Designing a nanobody against a Thermoactinomycetaceae DUF3888 protein

The target was a DUF3888 domain-containing protein from Thermoactinomycetaceae, and the sequence used may represent just one domain.

Target sequence: MKHKFILYILCCLMLFTTTGFSHPSQIPNQEYLHERALIGTLSPSIYNAIAGYYGSTKLFDSEKMISVEQSPAGSNIYIVKVQVTTFEGPQNPPYGIETVTLRVGFQGITVINFQHRDKA

Starting nanobody (VHH): QLQLVESGGGLVQPGGSLRLSCEASGFIFIASNFGWYRQAPGKQRELVAYIPSYGQTWYADSVKGRFTISRDNAKNTVYLQMNSLRPEDTAIYYCAKVPPVDDPDKRIYWGKGTPVTVSS

Predicted complex (target, then binder):
């Protein structure tokens, strides 16, 4: 009796995992949402760094969190690297790859490094 | 399945207004970039407004100050508010999902379009 009930539960769990995988409008996981929220919070600083580099506004997308590290270790000061792709207009080369390094702490957000490369 | 369904097109007098809507499904809406394109008879399809997941909206010079792109993330809907319409705005208007530059799938996904006619 218990083994038949456990078998039904396992079958239902397997079916739920497969149906969940095929669901077209899945809710994003919390780690993804936290990363998106962090990038969103940093976006004004990223935008200003790009505008400072180019001397004018640039569009960008393809935001990627490269790293988040404590500095010093065990502190509440974080060094965050975000990479974006810049462009003149949507789908309009030339593209730039911009890596923005930000210090995030109780004193605020500061851009501490900016690296540009052309996208091949 | 990825779908983009436009509505709100029609016939309007010069100087009039229309609001286009685009309901999106089958992908993560909040992480996506969108554009409104238009195609007049005998012309190439052109981007008129763009809204990324983060950062600034963008407008073609021909529509700046008259058109406003917006999004409602709770309704998975993109809007185009078109004011001060002119006969040269006559076109089929397409909602599009615009992939980020780094997306290995570089396809733009198109709605079926909604016609707009500006005529007295």
């Amino acid at each position: 009796m218990k083994h038949k009930f456990i078998l039904y539960i396992l079958c239902c769990l397997m079916l739920f995992t497969t149906t969940g995988f095929s669901h077209p409008s899945q809710i994003p996981n919390q780690e993804y949402l936290h990363e998106r929220a962090l990038i969103g919070t940093l976006s004004p600083s990223i935008y200003n760094a790009i505008a400072g580099y180019y001397g004018s506004t640039k569009l960008f997308d393809s935001e990627k969190m490269i790293s988040v590290e404590q500095s010093p270790a065990g502190s509440n000061i974080y060094i965050v690297k975000v990479q974006v792709t810049t462009f003149e207009g949507p789908q309009n080369p030339p593209y730039g790859i911009e890596t923005v390094t930000l210090r995030v702490g109780f004193q605020g957000i500061t851009v501490i490094n900016f690296q540009h490369r052309d996208k091949a | 399945q990825l779908q983009l369904v436009e509505s709100g097109g029609g016939l309007v007098q010069p100087g009039g207004s229309l609001r286009l809507s685009c309901e999106a499904s089958g992908f993560i809406f909040i992480a996506s970039n969108f554009g409104w394109y238009r195609q007049a008879p005998g012309k190439q399809r052109e981007l008129v407004a763009y809204i990324p997941s983060y950062g600034q909206t963008w407008y073609a010079d021909s529509v700046k100050g008259r058109f406003t792109i917006s999004r409602d993330n709770a309704k998975n809907t993109v809007y185009l508010q078109m004011n001060s319409l002119r006969p040269e705005d006559t076109a089929i208007y397409y909602c599009a999902k615009v992939p980020p530059v780094d997306d290995p799938d570089k396809r733009i996904y198109w709605g079926k379009g909604t016609p707009v006619t500006v005529s007295s």

The site combined a helical stretch around target Arg36, loops around Asp61 and Pro90, and nearby strand residues. Numbering is sequential along each chain and follows no antibody scheme. All structures and effects on binding came from computation, not from experiments.

1. The first mutant carried V101N in CDR3, and its predicted affinity stood below that of the starting design, which remained the baseline. The binder's Val101 had rested against target Thr85, Phe87, Tyr95 and Lys119 while its backbone hydrogen-bonded to Asp61 and Ser62. A polar amide probably suited that partly aromatic patch poorly, although no reliable pose emerged to show this.

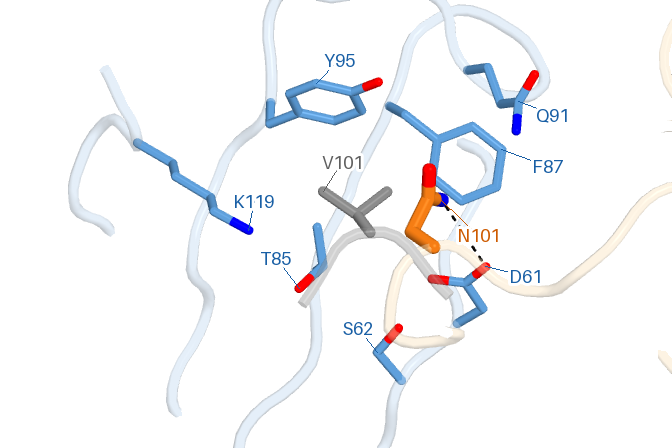
V101N, with the old side chain in gray, the new one in orange and target residues in blue, including Thr85, Phe87 and Tyr95. The close-ups each come from a single predicted structure, whose polar contacts are dashed; the discussion ignores those that don't recur across predictions.

2. Our model estimated that Y50M and Y54F, made together in CDR2, boosted binding, and this mutant became the baseline. Met50 kept the contact with target Pro90. Phe54 gave up tyrosine's hydrogen bonds to target Arg36 but still lay against Arg36, Ile39, Gly40 and Glu63, suggesting that the hydroxyl was dispensable. Elsewhere in the binder, Asn33 gained a hydrogen bond to target Asp61, Trp58 reached Gly89 and Val101 packed against Asp61, while Val98 left Gln91. Neither substitution could be credited alone.

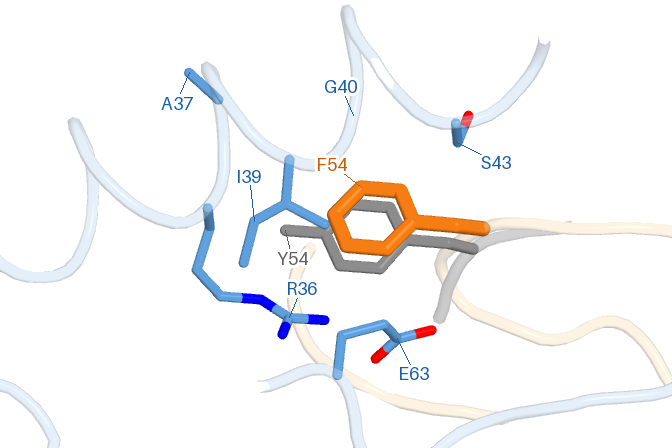
Y54F beside target Arg36, Ile39, Gly40 and Glu63.

3. With A31Q in CDR1 and D102Y in CDR3, the modelled interaction was severely undermined. In the baseline, binder Ala31 touched target Tyr32, and Asp102 made hydrogen bonds to target Ser62 and Thr85 and a salt bridge to Lys119. The mutant could not be placed with confidence. Added bulk at either position or the lost charge could have been responsible.

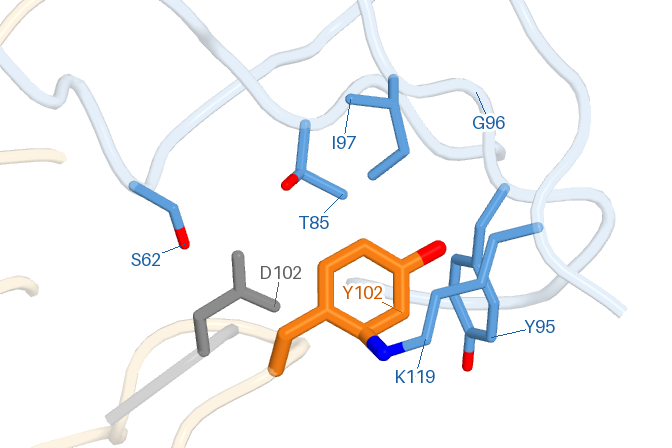
D102Y with target Ser62, Thr85, Ile97 and Lys119.

4. In the mutant combining F27H in CDR1 with W58N in CDR2, predicted recognition of the target was much poorer. Phe27 had only grazed target Ser25, whereas His27 contacted Gln26, and the neighboring binder Ile28 lost target Pro28. Trp58 had covered target Leu59, Gly89 and Pro90, but Asn58 reached only Leu59. Losing the broad indole surface was a plausible cause, though the substitutions were not separated.

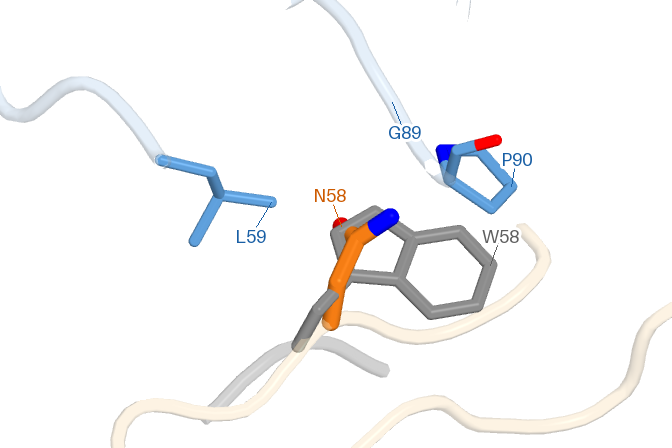
W58N near target Leu59, Gly89 and Pro90.

5. Computed affinity after S53K in CDR2 stood far below the baseline. Ser53 had hydrogen-bonded to target Arg36. Lysine formed a salt bridge with target Glu63 but also brought its positive charge close to Arg36. The binder shifted, picking up contacts with target Leu59, Pro90 and Gln91 while CDR1 lost those with Pro28, Tyr32 and Asp61. Repulsion and displacement apparently outweighed the new salt bridge.

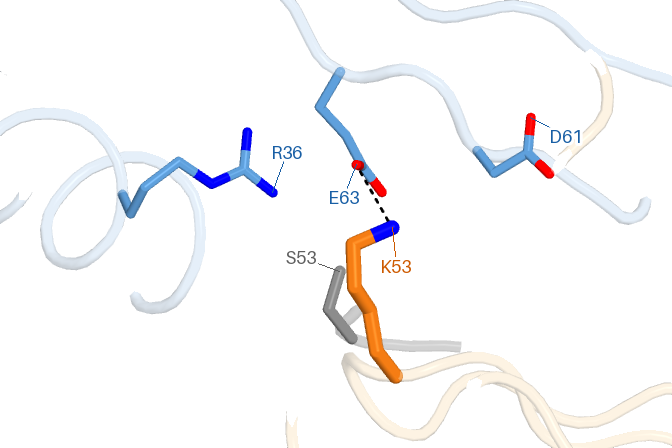
S53K with target Arg36, Asp61 and Glu63.

6. The model estimated that F54H in CDR2 diminished binding. Histidine left the patch of target Arg36, Ile39, Gly40 and Glu63 to contact Phe60 and hydrogen-bond to its backbone. Binder Ala31 also lost target Tyr32. The smaller, more polar ring seemed a poor replacement for phenylalanine against the helix.

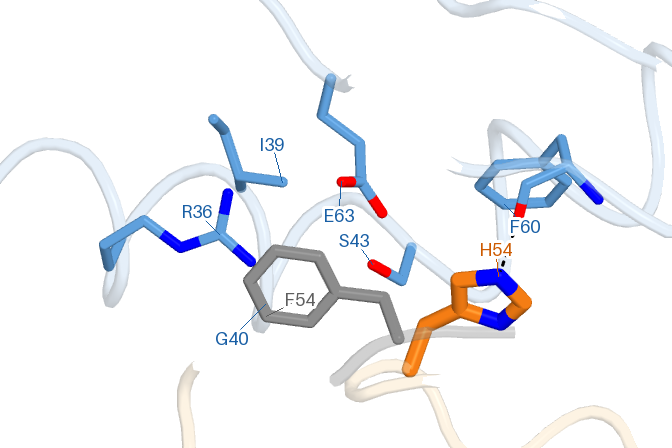
F54H among target Arg36, Ile39, Phe60 and Glu63.

7. Due to F54T, the predicted interaction was greatly weakened. Threonine only skimmed target Arg36, Ile39, Ser43, Phe60 and Glu63, and was probably too short to fill the space the ring had occupied. Together with the histidine result, this pointed to a need for a large, mostly nonpolar ring.

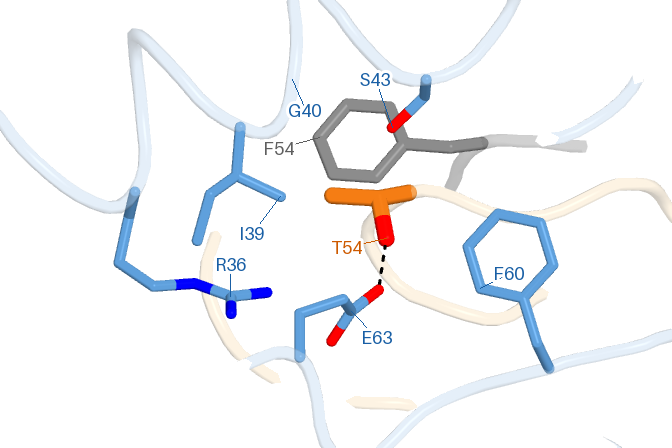
F54T among target Arg36, Ile39, Ser43 and Glu63.

8. In the CDR3 mutant D102I, computed recognition was far poorer. Isoleucine preserved the backbone hydrogen bond to target Ser62 and the packing against Ser62 and Thr85, but lost the Thr85 hydrogen bond and the Lys119 salt bridge. Binder Met50 also parted from target Pro90, and Pro100 from Asp61. Packing alone appeared unable to replace the carboxylate's polar interactions.

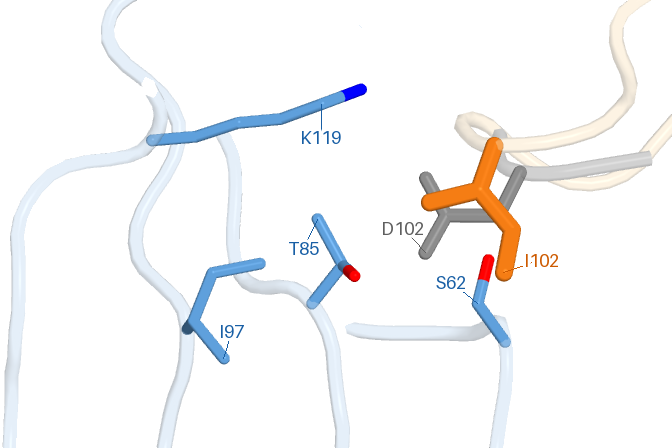
D102I beside target Ser62, Thr85, Ile97 and Lys119.

9. After P99L and D102A, both in CDR3, expected affinity fell far below the baseline. Leu99 retained proline's backbone hydrogen bond to target Gln91. Ala102 kept only its backbone bond to target Ser62, with nothing reaching Thr85 or Lys119. The missing carboxylate was again a likely cause, although removing proline may also have loosened the loop.

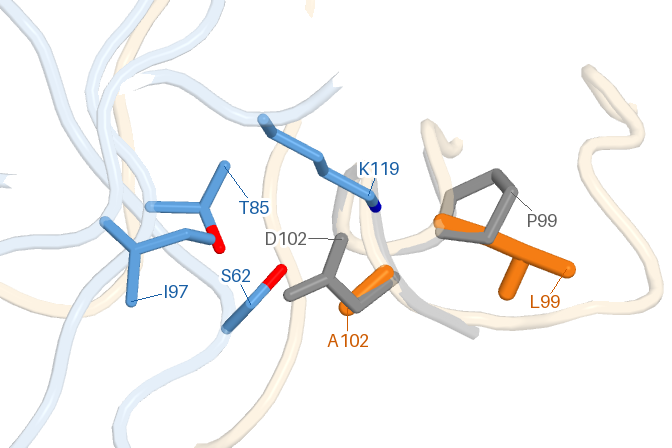
The D102A and P99L mutant, with target Ser62, Thr85 and Lys119.

10. Our model estimated that D102Y alone sharply diminished binding. No dependable pose was obtained, so its contacts were unknown, but tyrosine could not supply aspartate's charge opposite target Lys119. This substitution thus caused a large predicted loss even without A31Q, and the baseline kept Asp102.

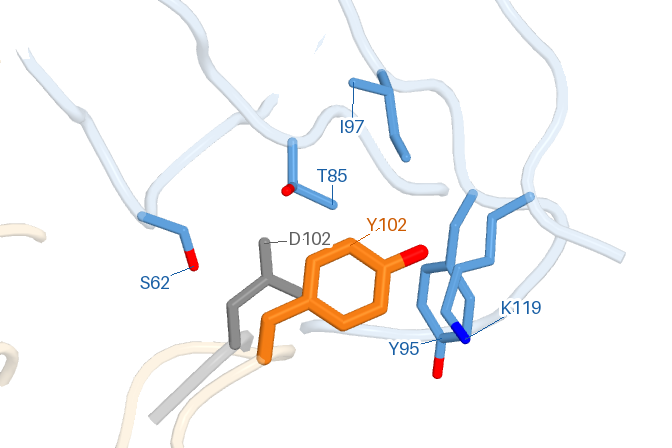
D102Y near target Ser62, Thr85, Tyr95 and Lys119.

11. Due to N33I in CDR1, the modelled interaction was reinforced, and the substitution joined the baseline. Asn33 had hydrogen-bonded to target Asp61, whereas isoleucine packed against it. That exchange did not by itself explain the gain. One possibility was that the hydrogen bond had barely repaid the cost of stripping water from the amide.

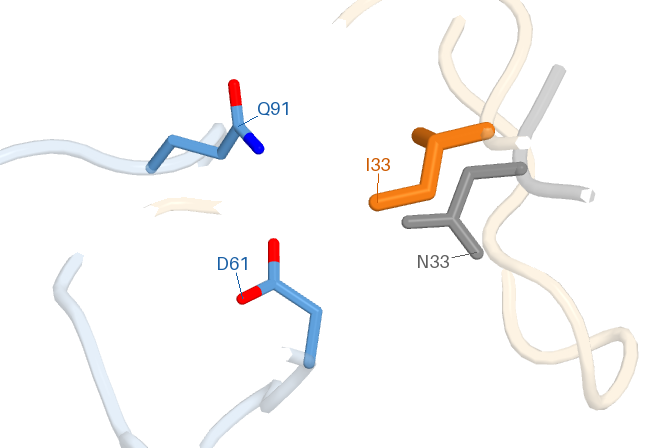
N33I with target Asp61 and Gln91.

12. In the CDR1 mutant I28F, predicted recognition was essentially unchanged. Ile28 had leaned on target Pro28, while phenylalanine met Tyr32 instead. Swapping one nonpolar contact for another looked like an even trade, and the baseline retained isoleucine.

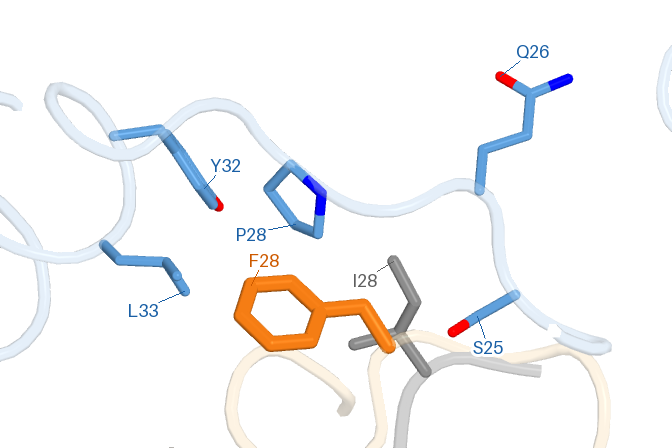
I28F near target Pro28, Tyr32 and Leu33.

13. Predicted affinity after P52L in CDR2 stood above the baseline, so leucine was carried forward. Pro52 had scarcely reached target Phe60, but Leu52 settled against Leu59 and Phe87. Binder Gln56 also gained packing with target Leu59 as Trp58 lost it, and Val101 picked up Lys119. The longer side chain likely made better use of this hydrophobic patch.

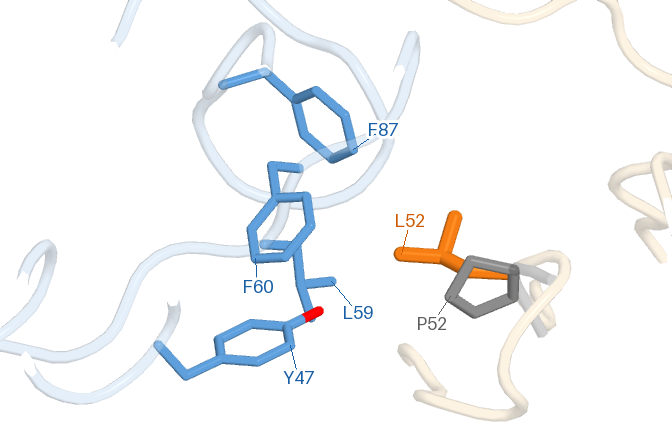
P52L among target Tyr47, Leu59, Phe60 and Phe87.

14. The model estimated that L52P with F54Y, both reversions in CDR2, reduced binding. Proline surrendered target Leu59 and Phe87, and binder Val101 lost Lys119, although Trp58 regained Leu59. Tyr54 restored the hydrogen bonds to target Arg36 without rescuing the mutant. Given the previous result, losing leucine could have sufficed, leaving the hydroxyl's own effect unresolved.

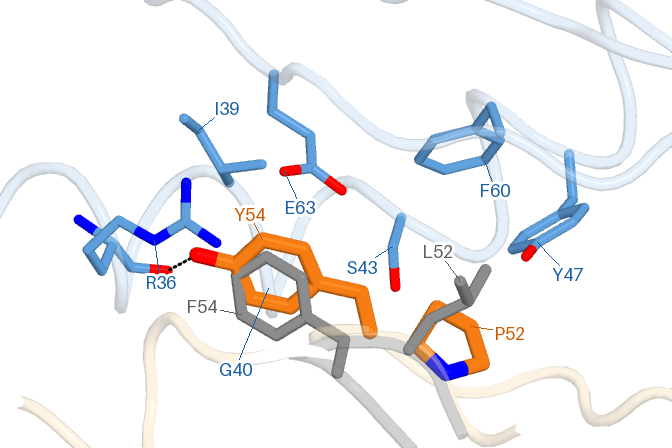
F54Y and L52P with target Arg36, Ile39, Tyr47 and Phe60.

15. With L52T and W58Y in CDR2, the computed interaction was undermined. Tyr58 covered target Gly89 and Pro90 as tryptophan had, but Thr52 lost Leu59 and Phe87 and merely brushed Phe60. Binder Met50 reached target Phe87 and Gln56 hydrogen-bonded to the backbones of Lys58 and Phe60, while Val101 lost Lys119. Position 52 seemed the likelier cause, though W58Y was not tested alone.

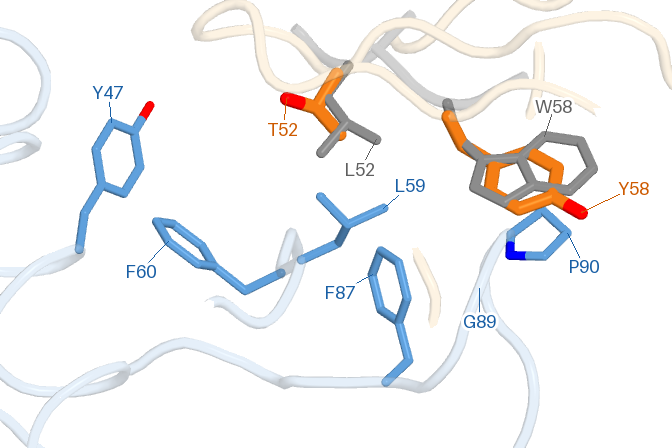
W58Y and L52T with target Leu59, Phe87, Gly89 and Pro90.

16. In the CDR1 mutant I30M, modelled recognition stayed about the same. Ile30 had made only glancing contact with target Pro28 and Leu33, whereas methionine packed against Leu33. The cost of ordering a flexible side chain may have offset that contact, and the substitution was not kept.

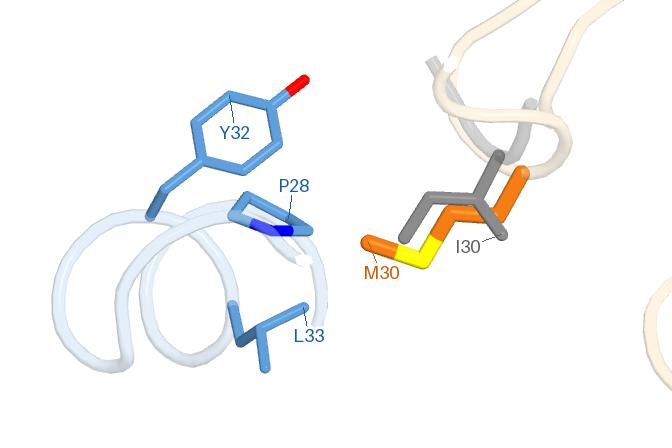
I30M beside target Pro28, Tyr32 and Leu33.

17. Expected affinity after P100T in CDR3 stood roughly level with the baseline. Proline had touched target Asp61 and Ser62, and threonine held only Asp61, suggesting that this Ser62 contact mattered little. Pro100 stayed.

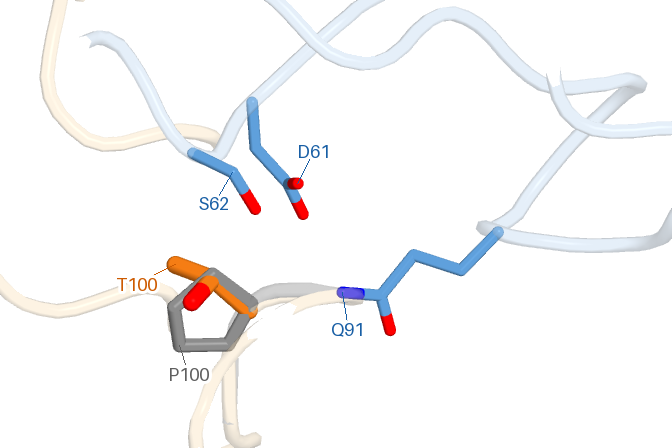
P100T with target Asp61, Ser62 and Gln91.

The best design overall was mutant 13, carrying N33I, Y50M, P52L and Y54F. It was predicted to bind far better than the starting nanobody, with a confidently modelled interface.

Final sequence: QLQLVESGGGLVQPGGSLRLSCEASGFIFIASIFGWYRQAPGKQRELVAMILSFGQTWYADSVKGRFTISRDNAKNTVYLQMNSLRPEDTAIYYCAKVPPVDDPDKRIYWGKGTPVTVSS

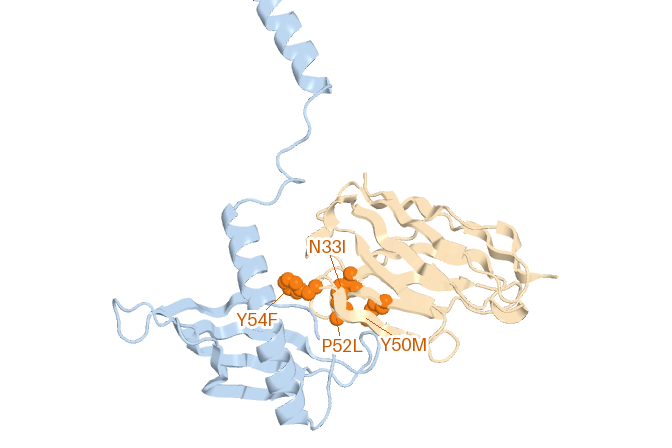
The final complex, with the target in pale blue, the binder in pale orange and side chains that differ from the start as orange spheres.

For this target, the predictions favored nonpolar packing from CDR2 combined with a charged anchor in CDR3. In CDR2, that meant leucine at 52 against target Leu59 and Phe87, phenylalanine at 54 against the Arg36 helix, and a small, neutral serine at 53 bonded to Arg36. Met50 and an aromatic residue at 58 covered target Pro90, though the evidence for both came from paired substitutions. In CDR3, the predictions favored valine at 101 against target Phe87 and Tyr95, and aspartate at 102 engaging Thr85 and Lys119. In CDR1, isoleucine was preferred to asparagine at 33.

Binder positions 28, 30 and 100 each tolerated the one alternative tried. The changes to avoid, by these predictions, were a positive charge beside target Arg36, smaller or more polar residues at binder positions 52 and 54, a polar amide at 101, and loss of the carboxylate at 102.